# Edits to a minibinder against a DUF4242 domain-containing protein

## The starting design and its pose

The starting design was a 76-residue minibinder modelled against a DUF4242 domain-containing protein. All structures and binding effects described here were computed, and none was measured.

Target sequence: MVKVLVFHYTNQGRLPKLSREELIDIRNKFLDVLKDYPDVHFNGTYVDENGMGICDWEAPSPEIVKEVVRKALGSPPADPVIAVKQVLL

Starting design: SNNNSMVIVIRIRDPSITQDHIREIARELRREGFDVLFAFADPRNPLLVVRIPRSDEEERRLKRLTKRVLREIRRR

In silico complex, binder last:
Amino acid sequence: MVKVLVFHYTNQGRLPKLSREELIDIRNKFLDVLKDYPDVHFNGTYVDENGMGICDWEAPSPEIVKEVVRKALGSPPADPVIAVKQVLL
Amino acid sequence: SNNNSMVIVIRIRDPSITQDHIREIARELRREGFDVLFAFADPRNPLLVVRIPRSDEEERRLKRLTKRVLREIRRR
């Protein structure tokens, strides 16, 4: 298990402003896909007012996070998906 | 491999550090040859995300440089 980050900083990869209904729909899509990935956990999102940020995951690998996103949303993430070696102060 | 698929996250737990300060640190790190993928200046959780350096020596240099630039910013 490793910490995996999904970045959101390019124009294509920034997090959109979504309605409550759209957020519920996306959550349900992820919950459905995650039934097949018991070792994949979403830990939350750090996002600013411009939609730039990082989604924080725990997973066996970055490739598995990409697969979950592709299955839930129909396409892979636009920005990098990378494992964290270390967190420093 | 050893550095293209991993990153180091540097968290700066100092609410006085602005987005301009984070960008300045990122520029200095890039000038010194580090691959800063993301610089985020959330008011409560500023961070820099750097592709893993090629060696432990370079990782130590990254730590020292970041601390040095931070000290310089704080003196202003």

The binder's first strand lay alongside the target's C-terminal stretch, joined to it by backbone hydrogen bonds from binder Val7, Val9 and Arg11. On the second strand, Phe38 rested against target Phe7, Met52, Gly53 and Ile54, and Phe40 against target Tyr46 and Val47. The third strand and second helix added further contacts.

Each candidate carried one edit and was compared with the parent, meaning the best design up to that point.

## Around the strand pairing

With L37I, on the binder's second strand, affinity for the target was predicted to stay about the same. Leu37 had only grazed target Ile82, whereas the isoleucine settled against target Phe7. Moving the branch point of this hydrophobic side chain changed its partner without evident benefit, and the starting design remained the parent.

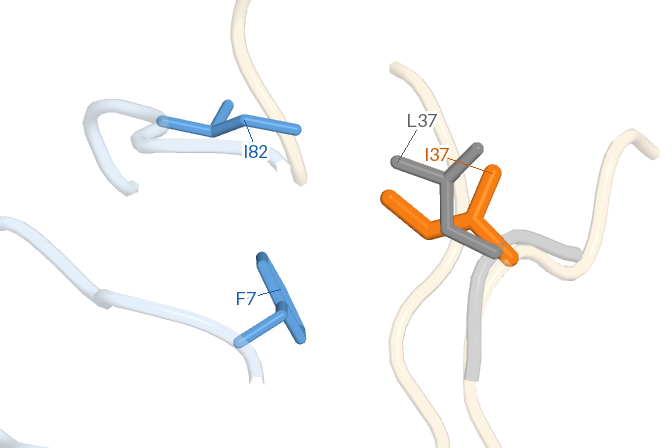
The L37I edit, with the old side chain in gray, the new one in orange, and target Phe7 and Ile82 in blue. Each close-up shows one of several predicted models, with close polar atoms joined by dashes; the text counts only contacts that most of the models share.

Candidate E59Y, in the second helix, gave a large predicted loss of affinity. Binder Glu59 had formed a salt bridge with target Lys85, which a neutral, bulky tyrosine could not reproduce. Losing that charge pair was a plausible cause, but the candidate could not be placed reliably on the target, so its contacts were unknown. Glu59 was kept.

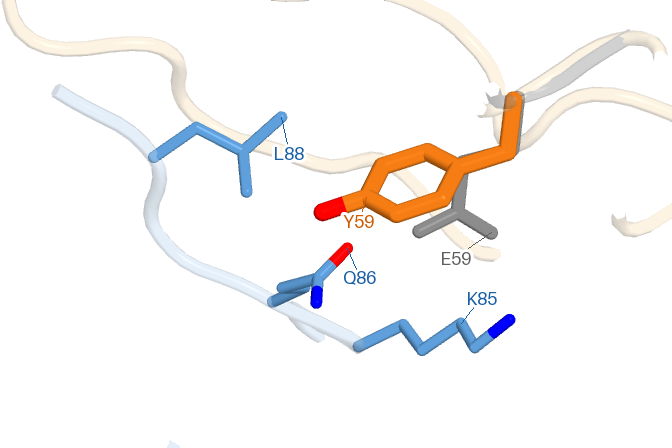
E59Y laid onto the parent's pose, with target Lys85, Gln86 and Leu88.

With V9L in place on the first strand, the binder was expected to bind the target better. Val9 had touched target Val84 and Val87 and made backbone hydrogen bonds to Gln86 and Leu88. Leucine preserved all of this and also reached target Lys3, suggesting that its extra length found useful packing along the lysine's hydrocarbon stem. This candidate became the parent.

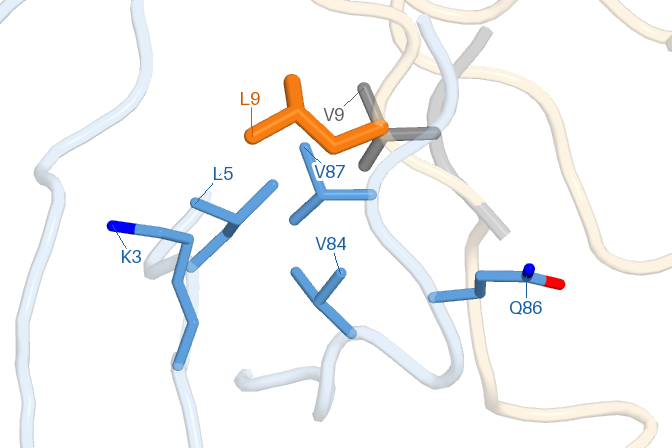
V9L with target Lys3, Leu5, Val84, Gln86 and Val87.

The next edit evaluated was L9Y, and the result was a looser predicted binder than the parent. Leu9 had fitted among target Lys3, Val84 and Val87, but no trustworthy pose emerged for the tyrosine candidate. A rigid ring with a polar tip may have been too much for that space. Leucine stayed.

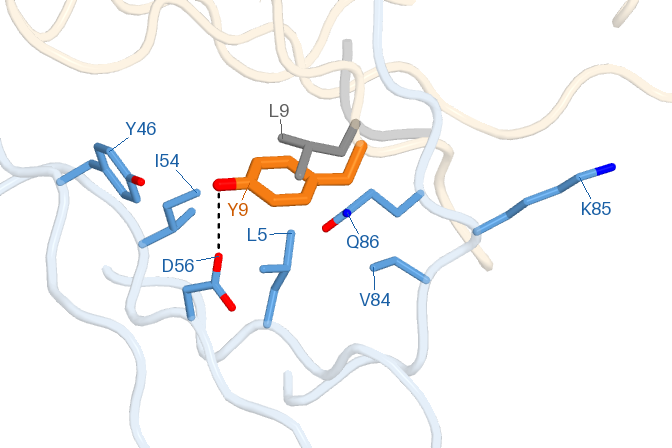
L9Y with nearby target residues, including Leu5, Tyr46, Ile54, Asp56 and Val84.

V7L was modelled on the same strand and appeared to enhance binding greatly. Val7 had lain against target Ile82 and Val84; leucine held both and extended to the target's Phe7, probably filling that hydrophobic patch more completely. Its backbone hydrogen bond to target Lys85 persisted, while that to Ala83 was lost.

The neighbouring contacts shifted too. Binder Ile8 moved from target Leu88 to Lys85 and Val87, and binder Leu9 traded its backbone bond with Gln86 for one with Lys85 and stopped packing against Val87. Some of the gain may therefore have come from a reseated strand. V7L joined V9L in the parent.

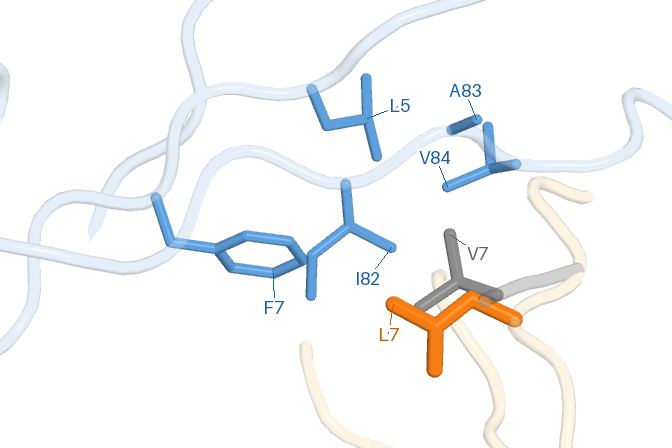
V7L with target Leu5, Phe7, Ile82, Ala83 and Val84.

After I8T, affinity was predicted to fall sharply. Binder Ile8, between the two new leucines, had packed against target Lys85 and Val87. Threonine retained only Val87, and binder Met6 also lost touch with Lys85. The edit put a hydroxyl where there had been hydrocarbon, which probably suited this surface poorly. It was dropped.

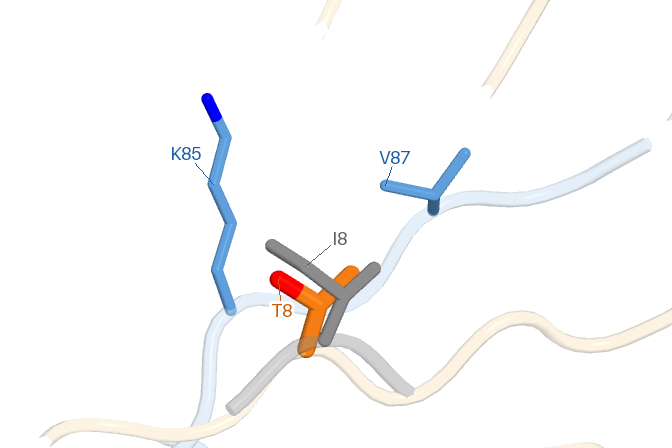
I8T with target Lys85 and Val87.

Candidate I8V came out at roughly equal predicted affinity. Like threonine, valine kept target Val87 and gave up Lys85, so that missing contact alone could not explain the previous result. Since valine and threonine are nearly the same shape, the comparison pointed to polarity as threonine's problem. The parent retained Ile8.

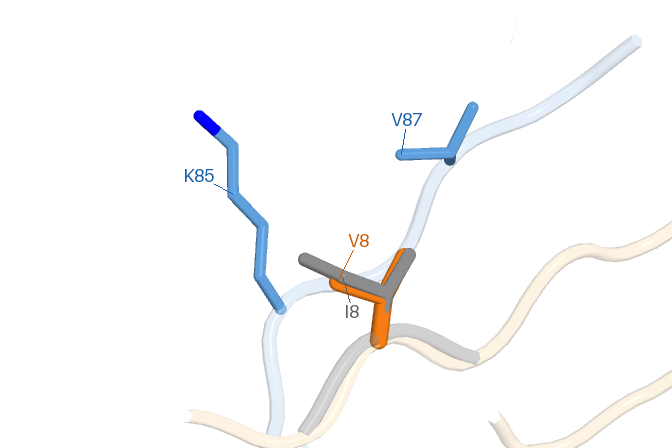
I8V with target Lys85 and Val87.

## Near target Tyr46 and the C-terminal strand

With L47F on its third strand, the binder was expected to hold the target about as well as before. Leu47 had touched target Tyr46, and phenylalanine added Ile54. Elsewhere, binder Leu9 gained packing with target Leu5, and binder Arg13 with target Leu89. The extra contacts brought no clear advantage, and the edit was not carried forward.

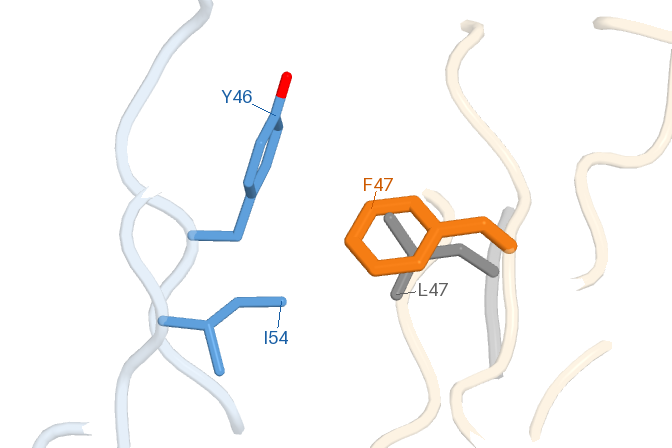
L47F with target Tyr46 and Ile54.

Evaluation of R13P, in the loop after the first strand, gave a binder predicted to be about as tight as the parent. Arg13 had made a backbone hydrogen bond to target Leu89. Proline, which has no backbone NH, lost that bond but leaned on target Leu88. The two changes may have offset each other, and the parent stood.

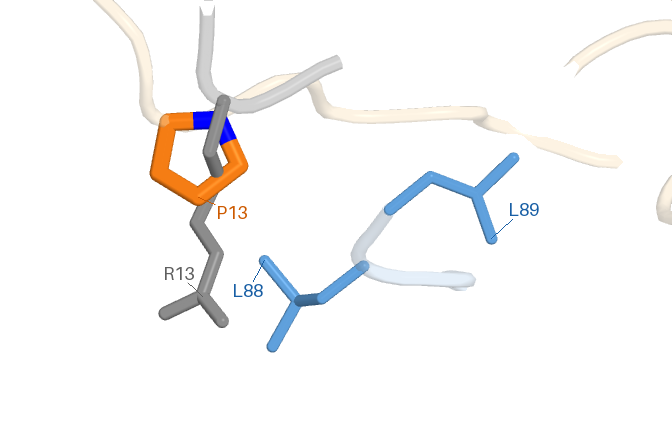
R13P with target Leu88 and Leu89.

Modelling R11Y, on the first strand, appeared to leave binding unaffected. Arg11 had formed a salt bridge with target Asp56 and a hydrogen bond to Gln86, but sat near the like charge of target Lys3. Tyrosine hydrogen-bonded to Lys3 and Asp56, packed against Lys3, Gln86 and Leu88, and preserved the backbone pairing. Relief from repulsion plausibly helped balance the lost salt bridge. Arg11 was retained.

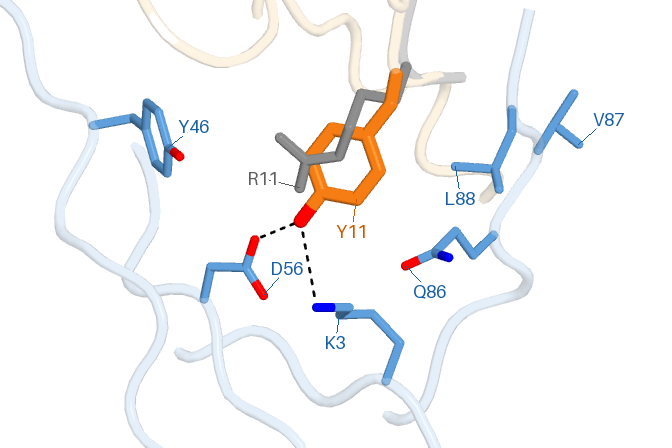
R11Y with target Lys3, Tyr46, Asp56, Gln86, Val87 and Leu88.

With the loop edit N45L, predicted affinity stayed put. Binder Asn45 had only brushed target Tyr46, and leucine made similarly faint contact with target Leu88. Nearby, binder Arg11 switched a hydrogen bond from target Gln86 to Tyr46. The new hydrophobic side chain seemed to find little surface to bury, and it was not kept.

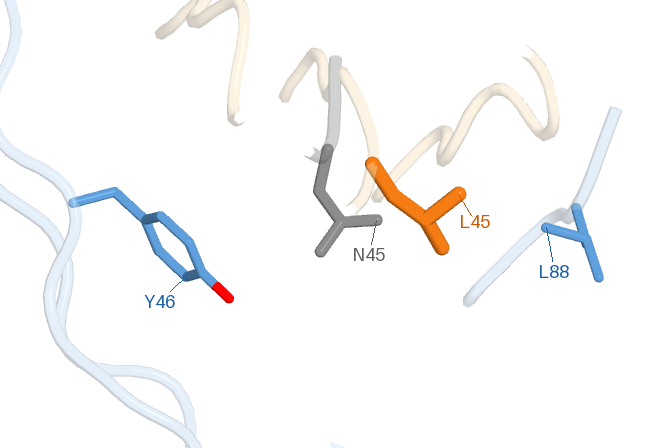
N45L with target Tyr46 and Leu88.

Candidate L9T, back on the first strand, showed a predicted loss of affinity. The backbone bonds to target Lys85 and Val87 survived, but threonine touched target Leu5 instead of Lys3 and Gln86, and binder Ile8 slipped off Lys85. With valine and tyrosine also ranking below leucine, this position seemed to prefer a nonpolar side chain of intermediate size. Leu9 stayed.

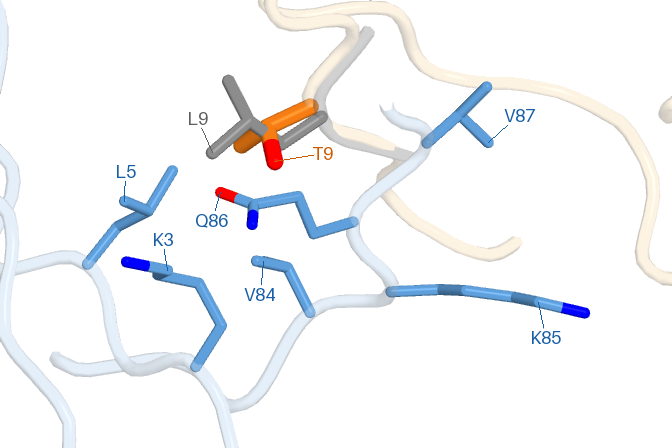
L9T with target Lys3, Leu5 and Val84 through Val87.

With R13Q in the loop, the binder was predicted to grip the target better. Glutamine kept arginine's backbone hydrogen bond to target Leu89 and added packing against Leu88. Farther away, binder Phe38 moved from target Tyr46 to Phe7, and binder Phe40 picked up Gly53. These adjustments, or the removal of a positive charge, could have contributed. R13Q was carried into the parent.

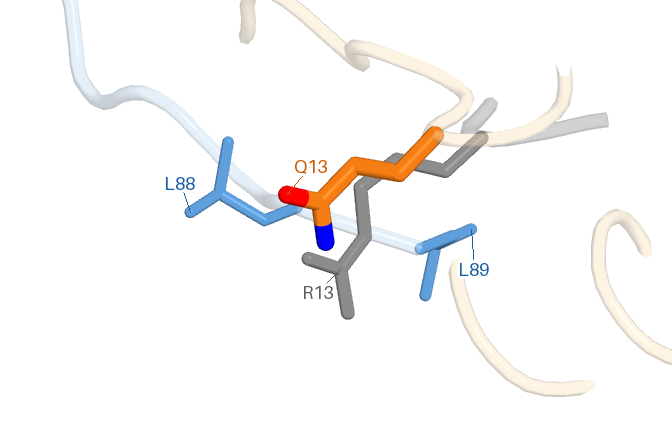
R13Q with target Leu88 and Leu89.

When R11G was evaluated, the resulting binder was computed to be looser than the parent. Glycine maintained the backbone bonds to target Val87 and Leu89 but lost the Asp56 salt bridge, the Gln86 hydrogen bond and the Leu88 packing. Tyrosine had been tolerated here, so the position probably needed a side chain that engaged the target, though not necessarily a charged one. The edit was dropped.

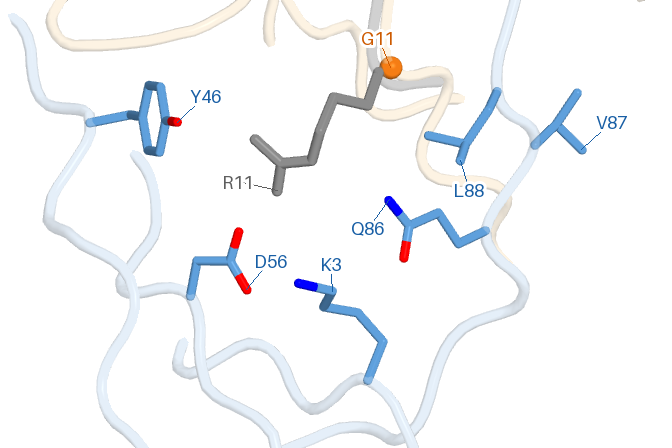
R11G with target Lys3, Tyr46, Asp56, Gln86, Val87 and Leu88.

In the model, Q13V appeared to make little difference to binding. Valine kept the backbone bond to target Leu89 and lost glutamine's contact with Leu88. That argued against Leu88 packing as the source of glutamine's advantage over arginine, which the local contacts left unexplained. The parent kept Gln13.

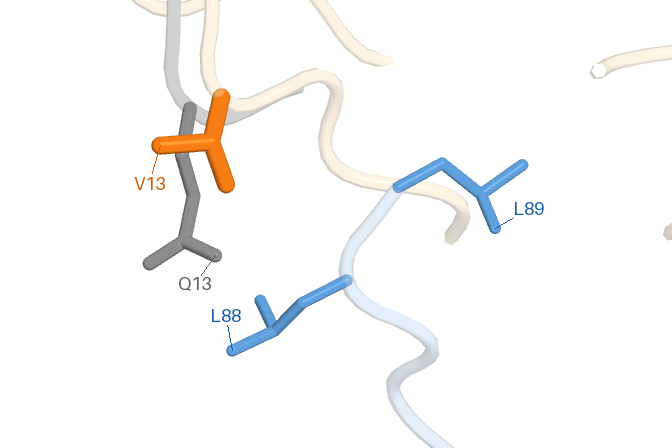
Q13V with target Leu88 and Leu89.

## The patch around target Phe7, and the binder's first helix

Following L7M, affinity was expected to hold roughly steady. Methionine at this first-strand position lost leucine's contact with target Ile82 but still reached target Phe7 and Val84. Both longer side chains touched the aromatic ring that valine had missed, consistent with reach mattering more than exact shape. Leu7 remained.

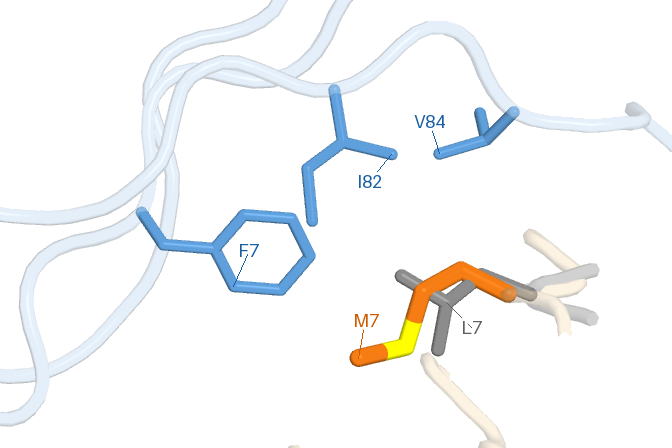
L7M with target Phe7, Ile82 and Val84.

Candidate E32D, in the binder's first helix, was about level with the parent in predicted affinity. Neither glutamate nor aspartate made any lasting contact with the target. Shortening the side chain while preserving its charge evidently mattered little there, and the parent was unchanged.

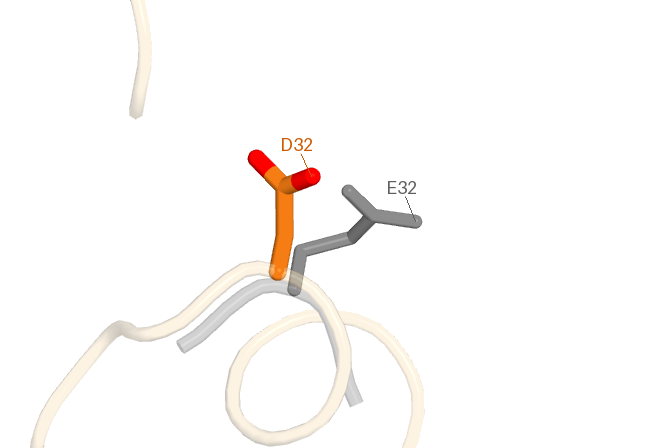
E32D, with no target residue close enough to be drawn.

With V49M on the third strand, the binder was predicted to bind far worse. Val49 had sat against target Leu5 and Phe7, whereas methionine touched only Phe7. Binder Leu7 lost its own contact with that ring, and binder Leu9 shifted from target Lys3 and Gln86 to Leu5. The longer side chain probably crowded its neighbours out of place. A new salt bridge between binder Arg23 and target Glu49 did not make up the difference, and the edit was rejected.

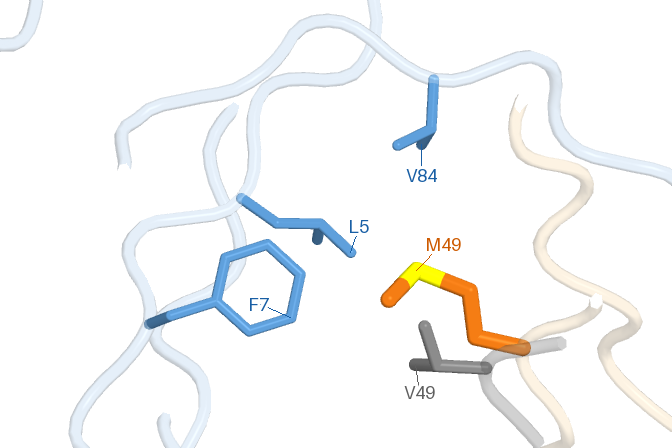
V49M with target Leu5, Phe7 and Val84.

## The whole interface

The best design combined V7L, V9L and R13Q. It ranked far above the start in predicted binding, and its interface was modelled with confidence.

Final design: SNNNSMLILIRIQDPSITQDHIREIARELRREGFDVLFAFADPRNPLLVVRIPRSDEEERRLKRLTKRVLREIRRR

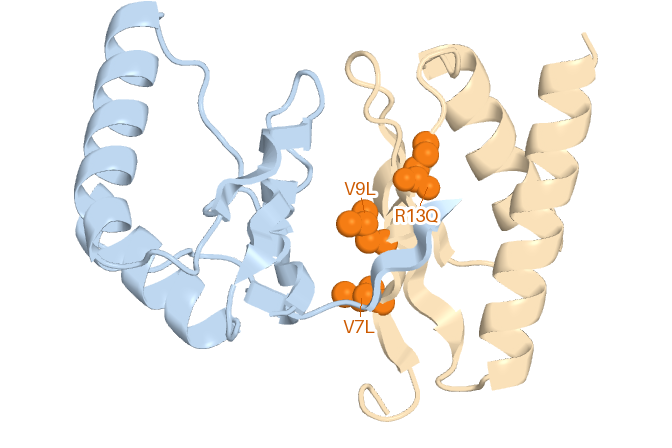
The final complex, with the target in pale blue, the binder in pale orange, and the side chains that differ from the start as orange spheres.

The predictions favored a binder strand paired, backbone to backbone, with target Lys85, Val87 and Leu89. Along it, binder position 7 did best with a hydrophobic side chain long enough to reach target Phe7, either leucine or methionine. Position 8 suited isoleucine or valine, and position 9 leucine. Position 11 accepted arginine or tyrosine, both of which engaged target Asp56, and loop position 13 did best with glutamine or valine.

Beside that strand, the favored binder kept a compact Val49 against target Leu5 and Phe7, and an acidic Glu59 opposite target Lys85. Binder Phe38 and Phe40 covered the surface around target Ile54 and Tyr46, although neither was varied.

The predictions argued against threonine at binder positions 8 and 9, tyrosine at 9 and 59, glycine at 11 and methionine at 49. Overall, they favored modest added hydrophobic reach at positions 7 and 9, with the surrounding packing and polar contacts left intact.